# Mutating a minibinder against a PucR helix-turn-helix domain

The target is a PucR C-terminal helix-turn-helix domain-containing protein from Actinomycetes.

Target sequence: MRVLRQRPGRRVARYSEVQVDALLLELGDLLRSEGGLLDGPIERLRTYDRENGTALVETLTAWLDSLGNVLGASASLDVHPNTFRYRLRRAAEIAGTDLNDPGKRFAEMLELRVMRADSP

Starting binder: MSPAQERERERLLQQLPYHLRRLIRTLRMYYAAKREGKPEHAPKIAEDARQINEEIRIIVMLMLAIAAV

A model of the two together, with the target as the first chain:
């Protein structure tokens, strides 16, 4: 009998975190296969990029992935911080969102995972 | 975070799988309706999906607000 991972008494909370991760993957697969679009901030931004030949989704994604660190995000895209700030402001305007609101930042990351899971 | 805040955060976390399953099911219905030529159903299903996504967003916002302290 080997020592096995315990099923903790508060497994519901940890189980919920695992369930959320699995459900986000399933949702991403669904949207990848269907090209599904919800009318949310990220989808509005994708439409703008497509129509205007811009990369504002890329800019917002880098900013969210860096947890709001402009210097890190701009470096990851090889873009000057001032150019990055301009693009980020444009992205927030077009998406109709407030990047300083922590809850909206997380909701947008959730939408990005859902809407961009199939993006190469 | 206080014990009361921790209980509230955990309560909110436990709701997310339910709403995510609802969202996935509703989106599958939306795409099935569009693919199978039942366009009169699609607008209502899309509105349902948008409302579920908003409920998820609110739950996440509340959890982050609690965790900030």
């Amino acid at each position: 009998m080997r020592v096995l991972r315990q099923r903790p008494g508060r497994r519901v909370a940890r189980y919920s975190e695992v369930q959320v991760d699995a459900l986000l993957l399933e949702l991403g697969d669904l949207l990848r296969s269907e090209g599904g679009l919800l009318d949310g901030p990220i989808e509005r931004l994708r439409t703008y990029d497509r129509e205007n030949g811009t990369a504002l989704v890329e800019t917002l994604t880098a900013w969210l992935d860096s947890l709001g660190n402009v210097l890190g995000a701009s470096a990851s895209l090889d873009v000057h911080p001032n150019t990055f700030r301009y693009r980020l402001r444009r992205a927030a305007e077009i998406a109709g969102t407030d990047l300083n609101d922590p809850g909206k930042r997380f909701a947008e990351m959730l939408e990005l995972r859902v809407m961009r899971a199939d993006s190469p | 975070m206080s014990p009361a805040q921790e209980r509230e955060r955990e309560r909110l976390l436990q709701q997310l799988p339910y709403h995510l399953r609802r969202l996935i099911r509703t989106l599958r219905m939306y795409y099935a309706a569009k693919r199978e030529g039942k366009p009169e159903h699609a607008p209502k299903i899309a509105e349902d999906a948008r409302q579920i996504n908003e409920e998820i967003r609110i739950i996440v916002m509340l959890m982050l607000a609690i965790a900030a302290v």

All structures here are predicted, and every binding outcome is computed from them rather than measured.

## E10→W and L27→W

What happens when tryptophan replaces binder residues E10 and L27, both on helix 1?

Prediction: Binding is weaker, and the starting binder remains the parent sequence. E10 lay against target A13, and L27 against target L30 and L38. The mutant cannot be placed reliably, perhaps because one or both rings are too bulky.

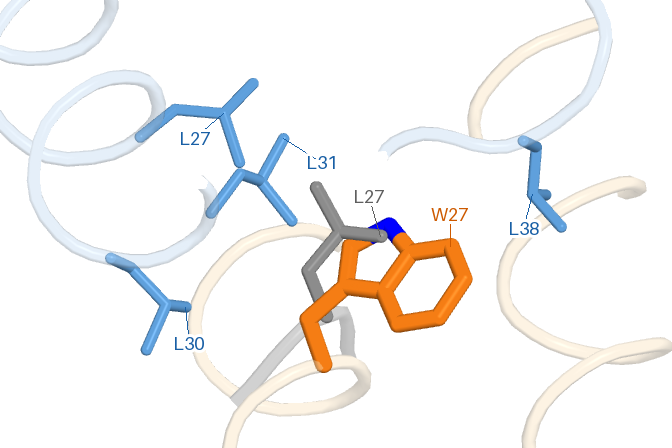
Binder L27→W near target L27, L30, L31 and L38, with the old side chain gray, the new one orange and target residues blue. Throughout, dashed lines are the polar contacts of just the one model drawn; the text follows the consensus of the predictions, so the two can differ.

## R28→K, Y31→F and L64→Q

How do lysine and phenylalanine on helix 1 fare with glutamine on helix 2?

Prediction: Binding is about the same, so the parent sequence stays. K28, still positive, preserves the salt bridge to target E26. F31 loses tyrosine's hydrogen bond to the backbone of target G36 but adds packing with target L30 and L37. Q64 still meets target F106.

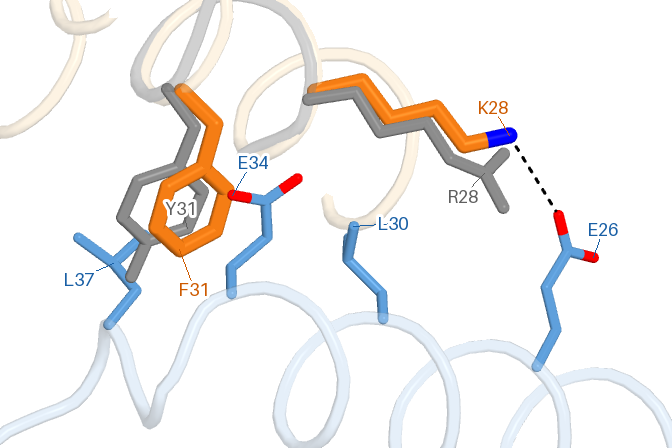
Y31→F and R28→K, overlaid beside target E26, L30, E34 and L37.

## E10→W, L20→M and Y31→T

What about tryptophan, methionine and threonine along helix 1?

Prediction: The combination is computed to be unfavorable and is dropped. Binder L20 rested on target V20 and L23, and Y31 on target E34. Without a dependable pose, no single mutation can be blamed.

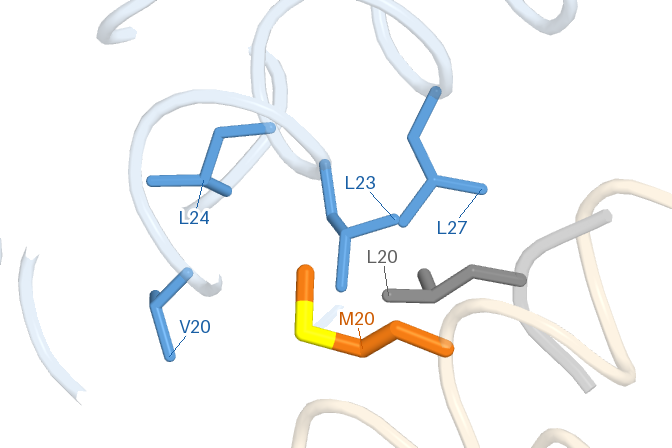
L20→M beside target V20, L23, L24 and L27.

## Y31→N and R35→A

What follows from shortening both Y31 and R35?

Prediction: This is predicted to weaken binding, and the parent sequence stands. No trustworthy pose emerges. Both residues engaged target E34, so losing the ring's packing, the salt bridge or both may loosen this end of helix 1.

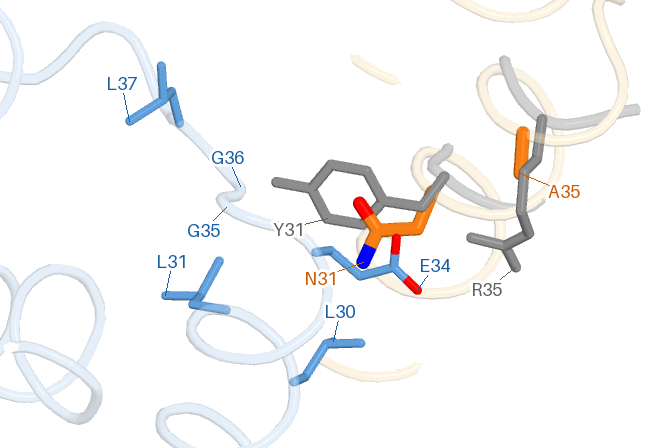
Y31→N and R35→A, laid onto the earlier pose near target L30, E34 and G36.

## I56→T and M63→F

Suppose helix 2 takes threonine at 56 and phenylalanine at 63?

Prediction: Binding is stronger, and this mutant becomes the parent sequence. M63 had no consistent partner, whereas F63 reaches target L24. The pose shifts, and position 56 moves from target L110 to F106. A ring covering nonpolar surface is a plausible benefit, though neither mutation is tested alone.

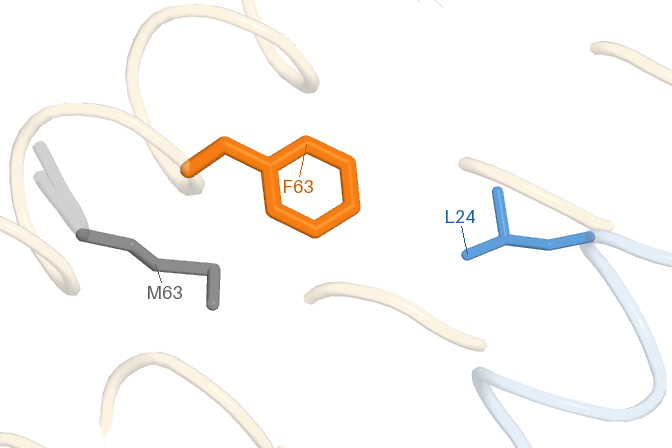
M63→F, overlaid beside target L24.

## L13→T, R57→V and L64→E

How does the binder respond to threonine at 13, valine at 57 and glutamate at 64?

Prediction: Binding hardly changes, and the mutations are left behind. Position 13 trades target E17 for S16, and V57 keeps arginine's contact with target L67. E64 forms a salt bridge with target R113, while binder E10 loses its hydrogen bond to the backbone of target A13.

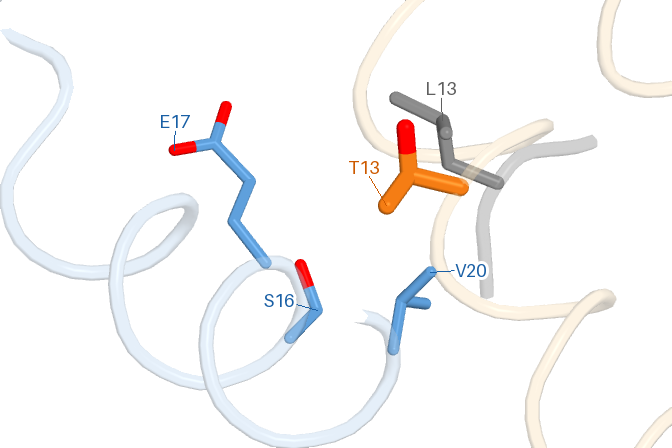
L13→T beside target S16, E17 and V20.

## A49→E

What does glutamate do at position 49 of helix 2?

Prediction: It is computed to be strongly unfavorable and is discarded, leaving the parent sequence as it was. A49 only grazed target P102, and the mutant has no reliable pose. So marginal a contact does not explain the loss.

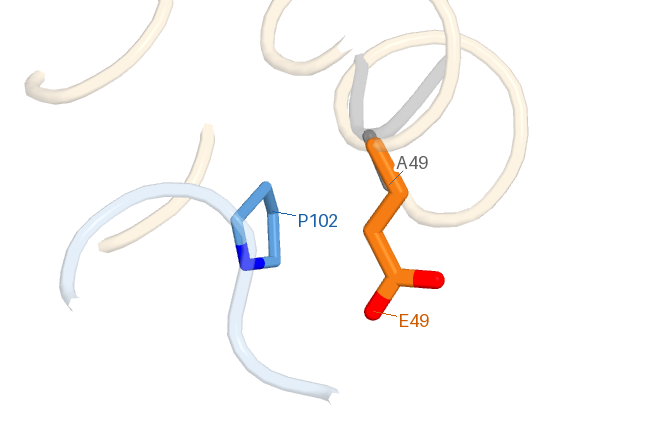
A49→E, laid onto the earlier pose near target P102.

## R21→Y and L64→I

And tyrosine at 21 with isoleucine at 64?

Prediction: The pair is computed to be roughly neutral and is not kept. Y21 gives up arginine's packing on target L23, and I64 only brushes target R113, where leucine packed. Neither contact seems essential.

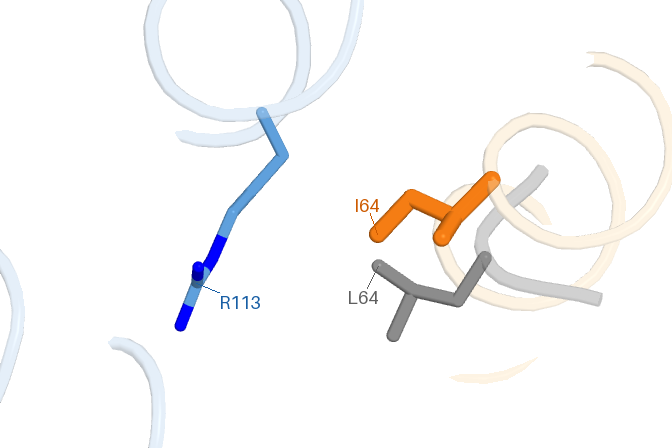
L64→I beside target R113.

## E10→D

Does shortening the acidic side chain at 10 matter?

Prediction: Binding is essentially unchanged, so E10 stays. Aspartate still touches target A13 but loses the hydrogen bond to its backbone and the contact with target V12, apparently at little cost.

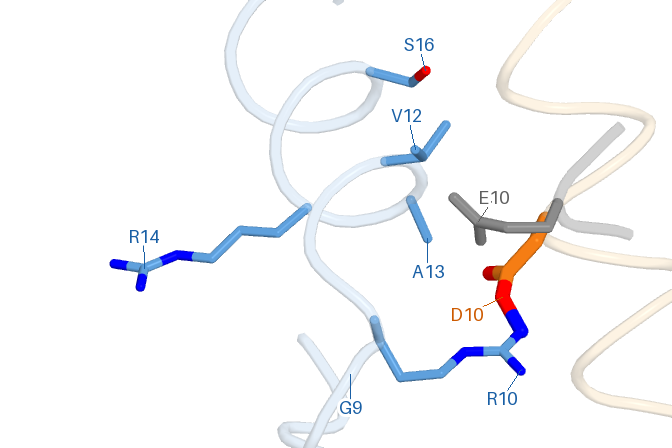
E10→D near target V12, A13, R14 and S16.

## Q14→H

What does histidine do at position 14 of helix 1?

Prediction: Binding stays level, and the parent sequence is retained. Q14 skimmed target V12 and S16. H14 hydrogen-bonds to S16, but binder E10 loses its bond to target A13, and the two changes may cancel.

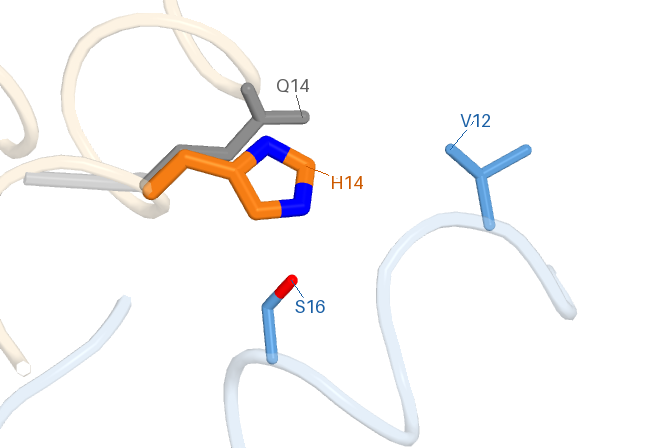
Q14→H beside target V12 and S16.

## L20→I and R28→F

How do isoleucine at 20 and phenylalanine at 28 compare with the parent sequence?

Prediction: Binding is much weaker, and both are dropped. F28 cannot form the salt bridge to target E26 and scarcely reaches target L30. I20 exchanges target V20 for L24, and binder I24 loses target L23. Either the lost charge or the altered packing could be responsible.

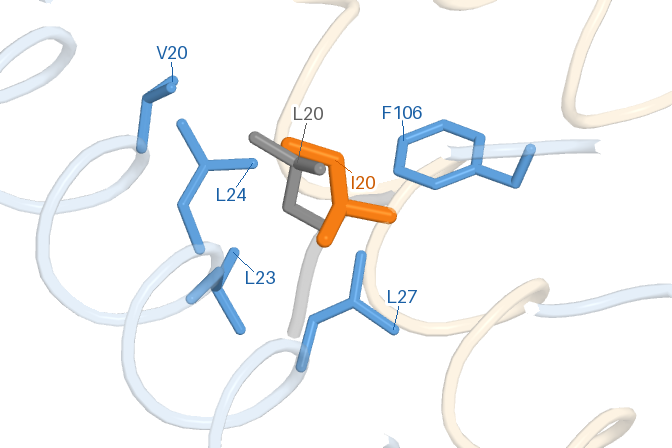
L20→I among target V20, L23, L24, L27 and F106.

## P17→I

What if isoleucine replaces the proline within helix 1?

Prediction: It is predicted to strengthen binding and joins the parent sequence. Proline touched target Q19 and V20, and isoleucine extends this to S16 and L23. The larger hydrophobic side chain probably covers the target helix better, and its backbone NH may steady the binder's own helix.

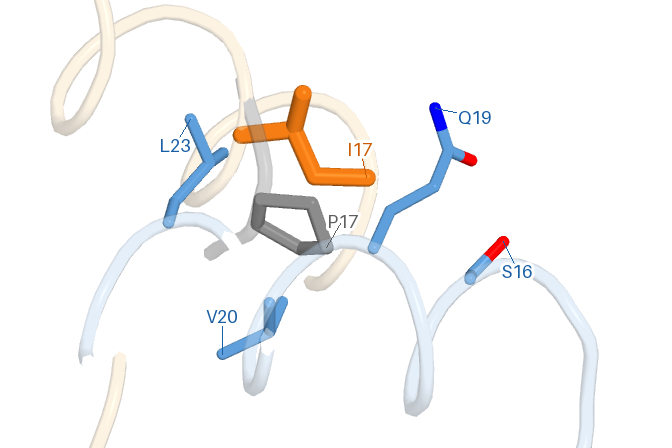
P17→I beside target S16, Q19, V20 and L23.

## R9→E, Y30→K and A49→E

What comes of glutamates at 9 and 49 with lysine at 30?

Prediction: The trio is computed to be favorable and becomes the parent sequence. Binder R9 paired with target E17 but sat near the positive target R7 and R14. E9 now forms a salt bridge with R14, as does binder E10, although E9 lies close to the negative E17. Positions 30 and 49 lose touch with target P102.

Better charge matching may explain the gain, but it is not isolated. Why E49 is tolerated here, after faring badly alone, is unclear.

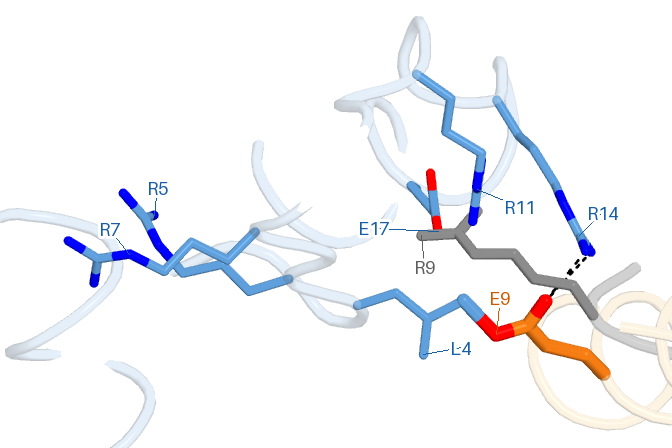
R9→E near target R7, R11, R14 and E17.

## I59→L

What happens when I59 on helix 2 becomes its isomer, leucine?

Prediction: Binding is far weaker, so isoleucine stays. I59 just grazed target L110, while L59 packs against target F106. Meanwhile binder T56 and V60 lose target L110, and R57 loses F106. The different branching seems to displace neighboring contacts.

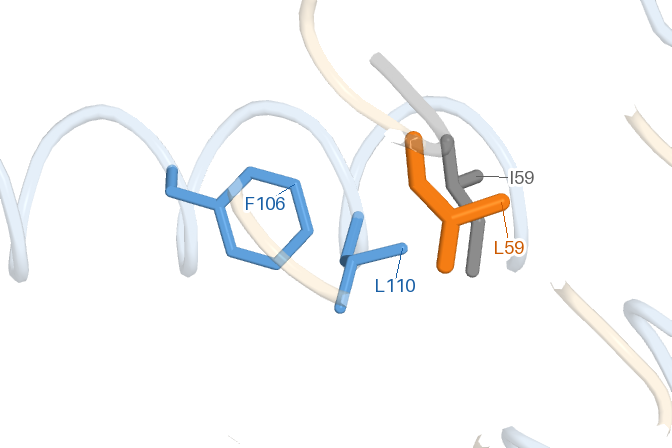
I59→L beside target F106 and L110.

## R21→P and L23→F

How does helix 1 take proline at 21 and phenylalanine at 23?

Prediction: The pair is predicted to weaken binding sharply and is set aside. P21 still touches target L23, and F23 adds target F106 to its contact with target L27. However, binder I17, R57 and F63 lose target L23, F106 and V20, respectively. Proline may distort the helix, or the ring may crowd the interface.

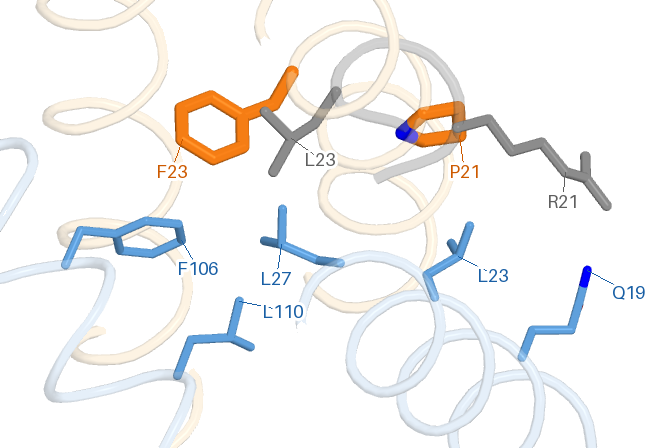
L23→F and R21→P near target Q19, L23, L27, F106 and L110.

## E9→M, L23→F and F63→M

What about methionines at 9 and 63, with phenylalanine at 23?

Prediction: Binding is much weaker, and the parent sequence holds. Positions 9 and 10 lose their salt bridges to target R14, although binder E6 gains one. M63 loses target V20 and only skims target L24 and R113, while F23 again reaches target F106. Any of the three mutations could contribute.

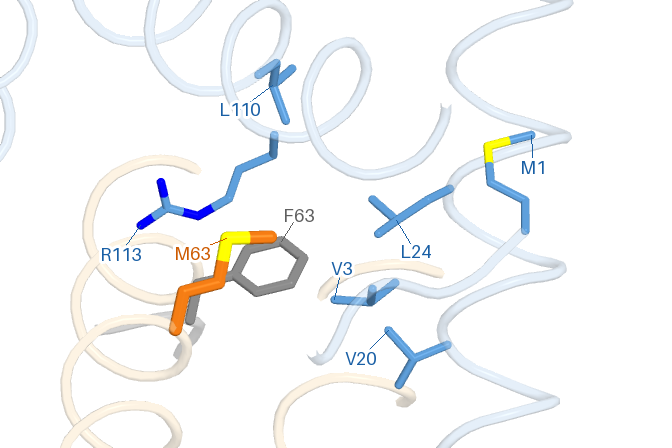
F63→M near target V20, L24, L110 and R113.

## E10→D, L23→F and L64→I

And phenylalanine at 23 with aspartate at 10 and isoleucine at 64?

Prediction: This is computed to be highly unfavorable and is not kept. D10 loses the salt bridge to target R14, and position 64 moves from target M109 to L67. F23 meets target L110, which binder V60 loses. Every mutant carrying F23 fares badly, suggesting crowding, but it never appears alone.

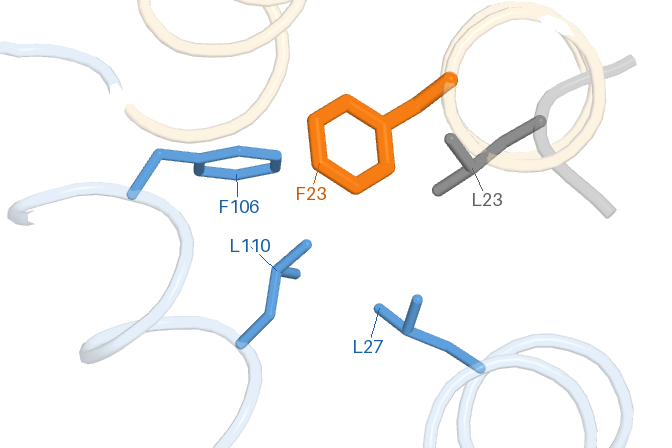
L23→F beside target L27, F106 and L110.

## M1→I, L20→D and Y31→L

What results from isoleucine at the N-terminus, aspartate at 20 and leucine at 31?

Prediction: Binding is far weaker, and the parent sequence stays. Binder M1 brushed target R14, L20 rested on target L23, and Y31 on target L30 and E34. The mutant has no dependable pose. Burying aspartate's charge against leucine is a likely cost, though not the only possible one.

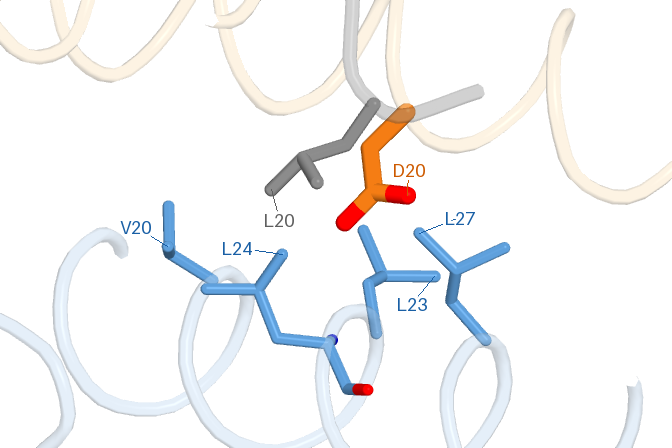
L20→D beside target V20, L23, L24 and L27.

## I17→E and F63→K

How do glutamate at 17 and lysine at 63 fare?

Prediction: They are predicted to weaken binding greatly and are dropped. E17 loses target S16 and V20, while K63 loses target V20 and R113 and hardly reaches L24. Charged side chains probably suit this largely nonpolar patch poorly.

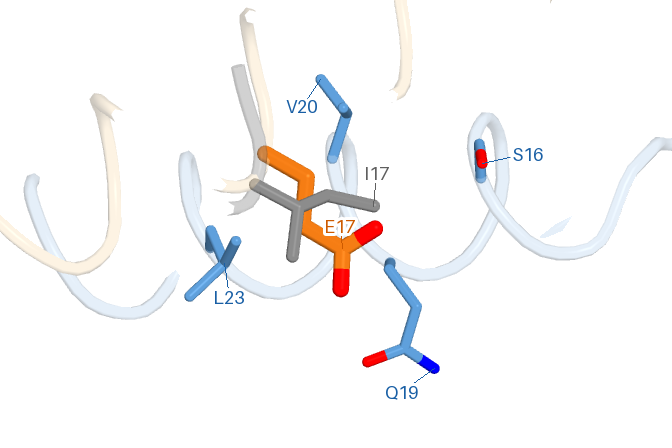
I17→E beside target S16, Q19, V20 and L23.

## The resulting binder

The best design carries R9→E, P17→I, Y30→K, A49→E, I56→T and M63→F. Its interface is modelled with confidence, and its predicted binding is much stronger than the starting binder's.

Final binder: MSPAQEREEERLLQQLIYHLRRLIRTLRMKYAAKREGKPEHAPKIAEDERQINEETRIIVMLFLAIAAV

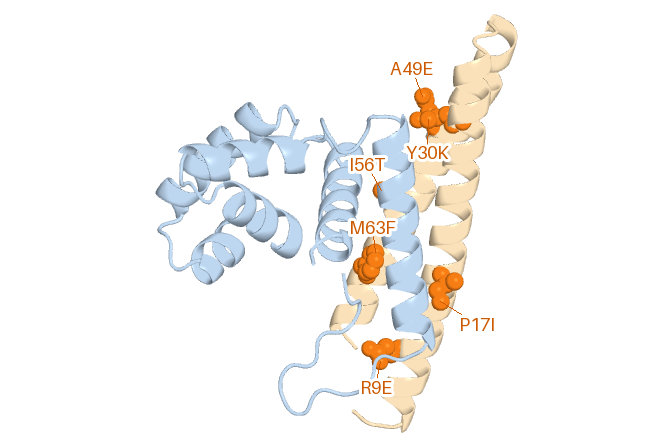
The final complex, with the target pale blue, the binder pale orange and the mutated side chains as orange spheres.

## What this target wants

The predictions favor a hydrophobic face on helix 1, with binder L16, I17, L20, L23, I24 and L27 covering target V20, L23, L27 and L30. Isoleucine at 17 is the only gain traced to a single mutation. On helix 2, they favor T56 and V60 against target F106 and L110, with I59 beside them and an aromatic F63 over target V20 and L24.

Around this core, the favored designs match charges: glutamates at binder 9 and 10 for target R14, a basic residue at 28 for target E26, and R35 for target E34. Position 31 appears to need an aromatic ring, while 64 tolerates varied side chains.

The predictions argue against leucine at 59. From combined mutations, they also caution against charges at 17, 20 or 63, bulky rings at 23 or 27, proline at 21 and removing the charge at 28.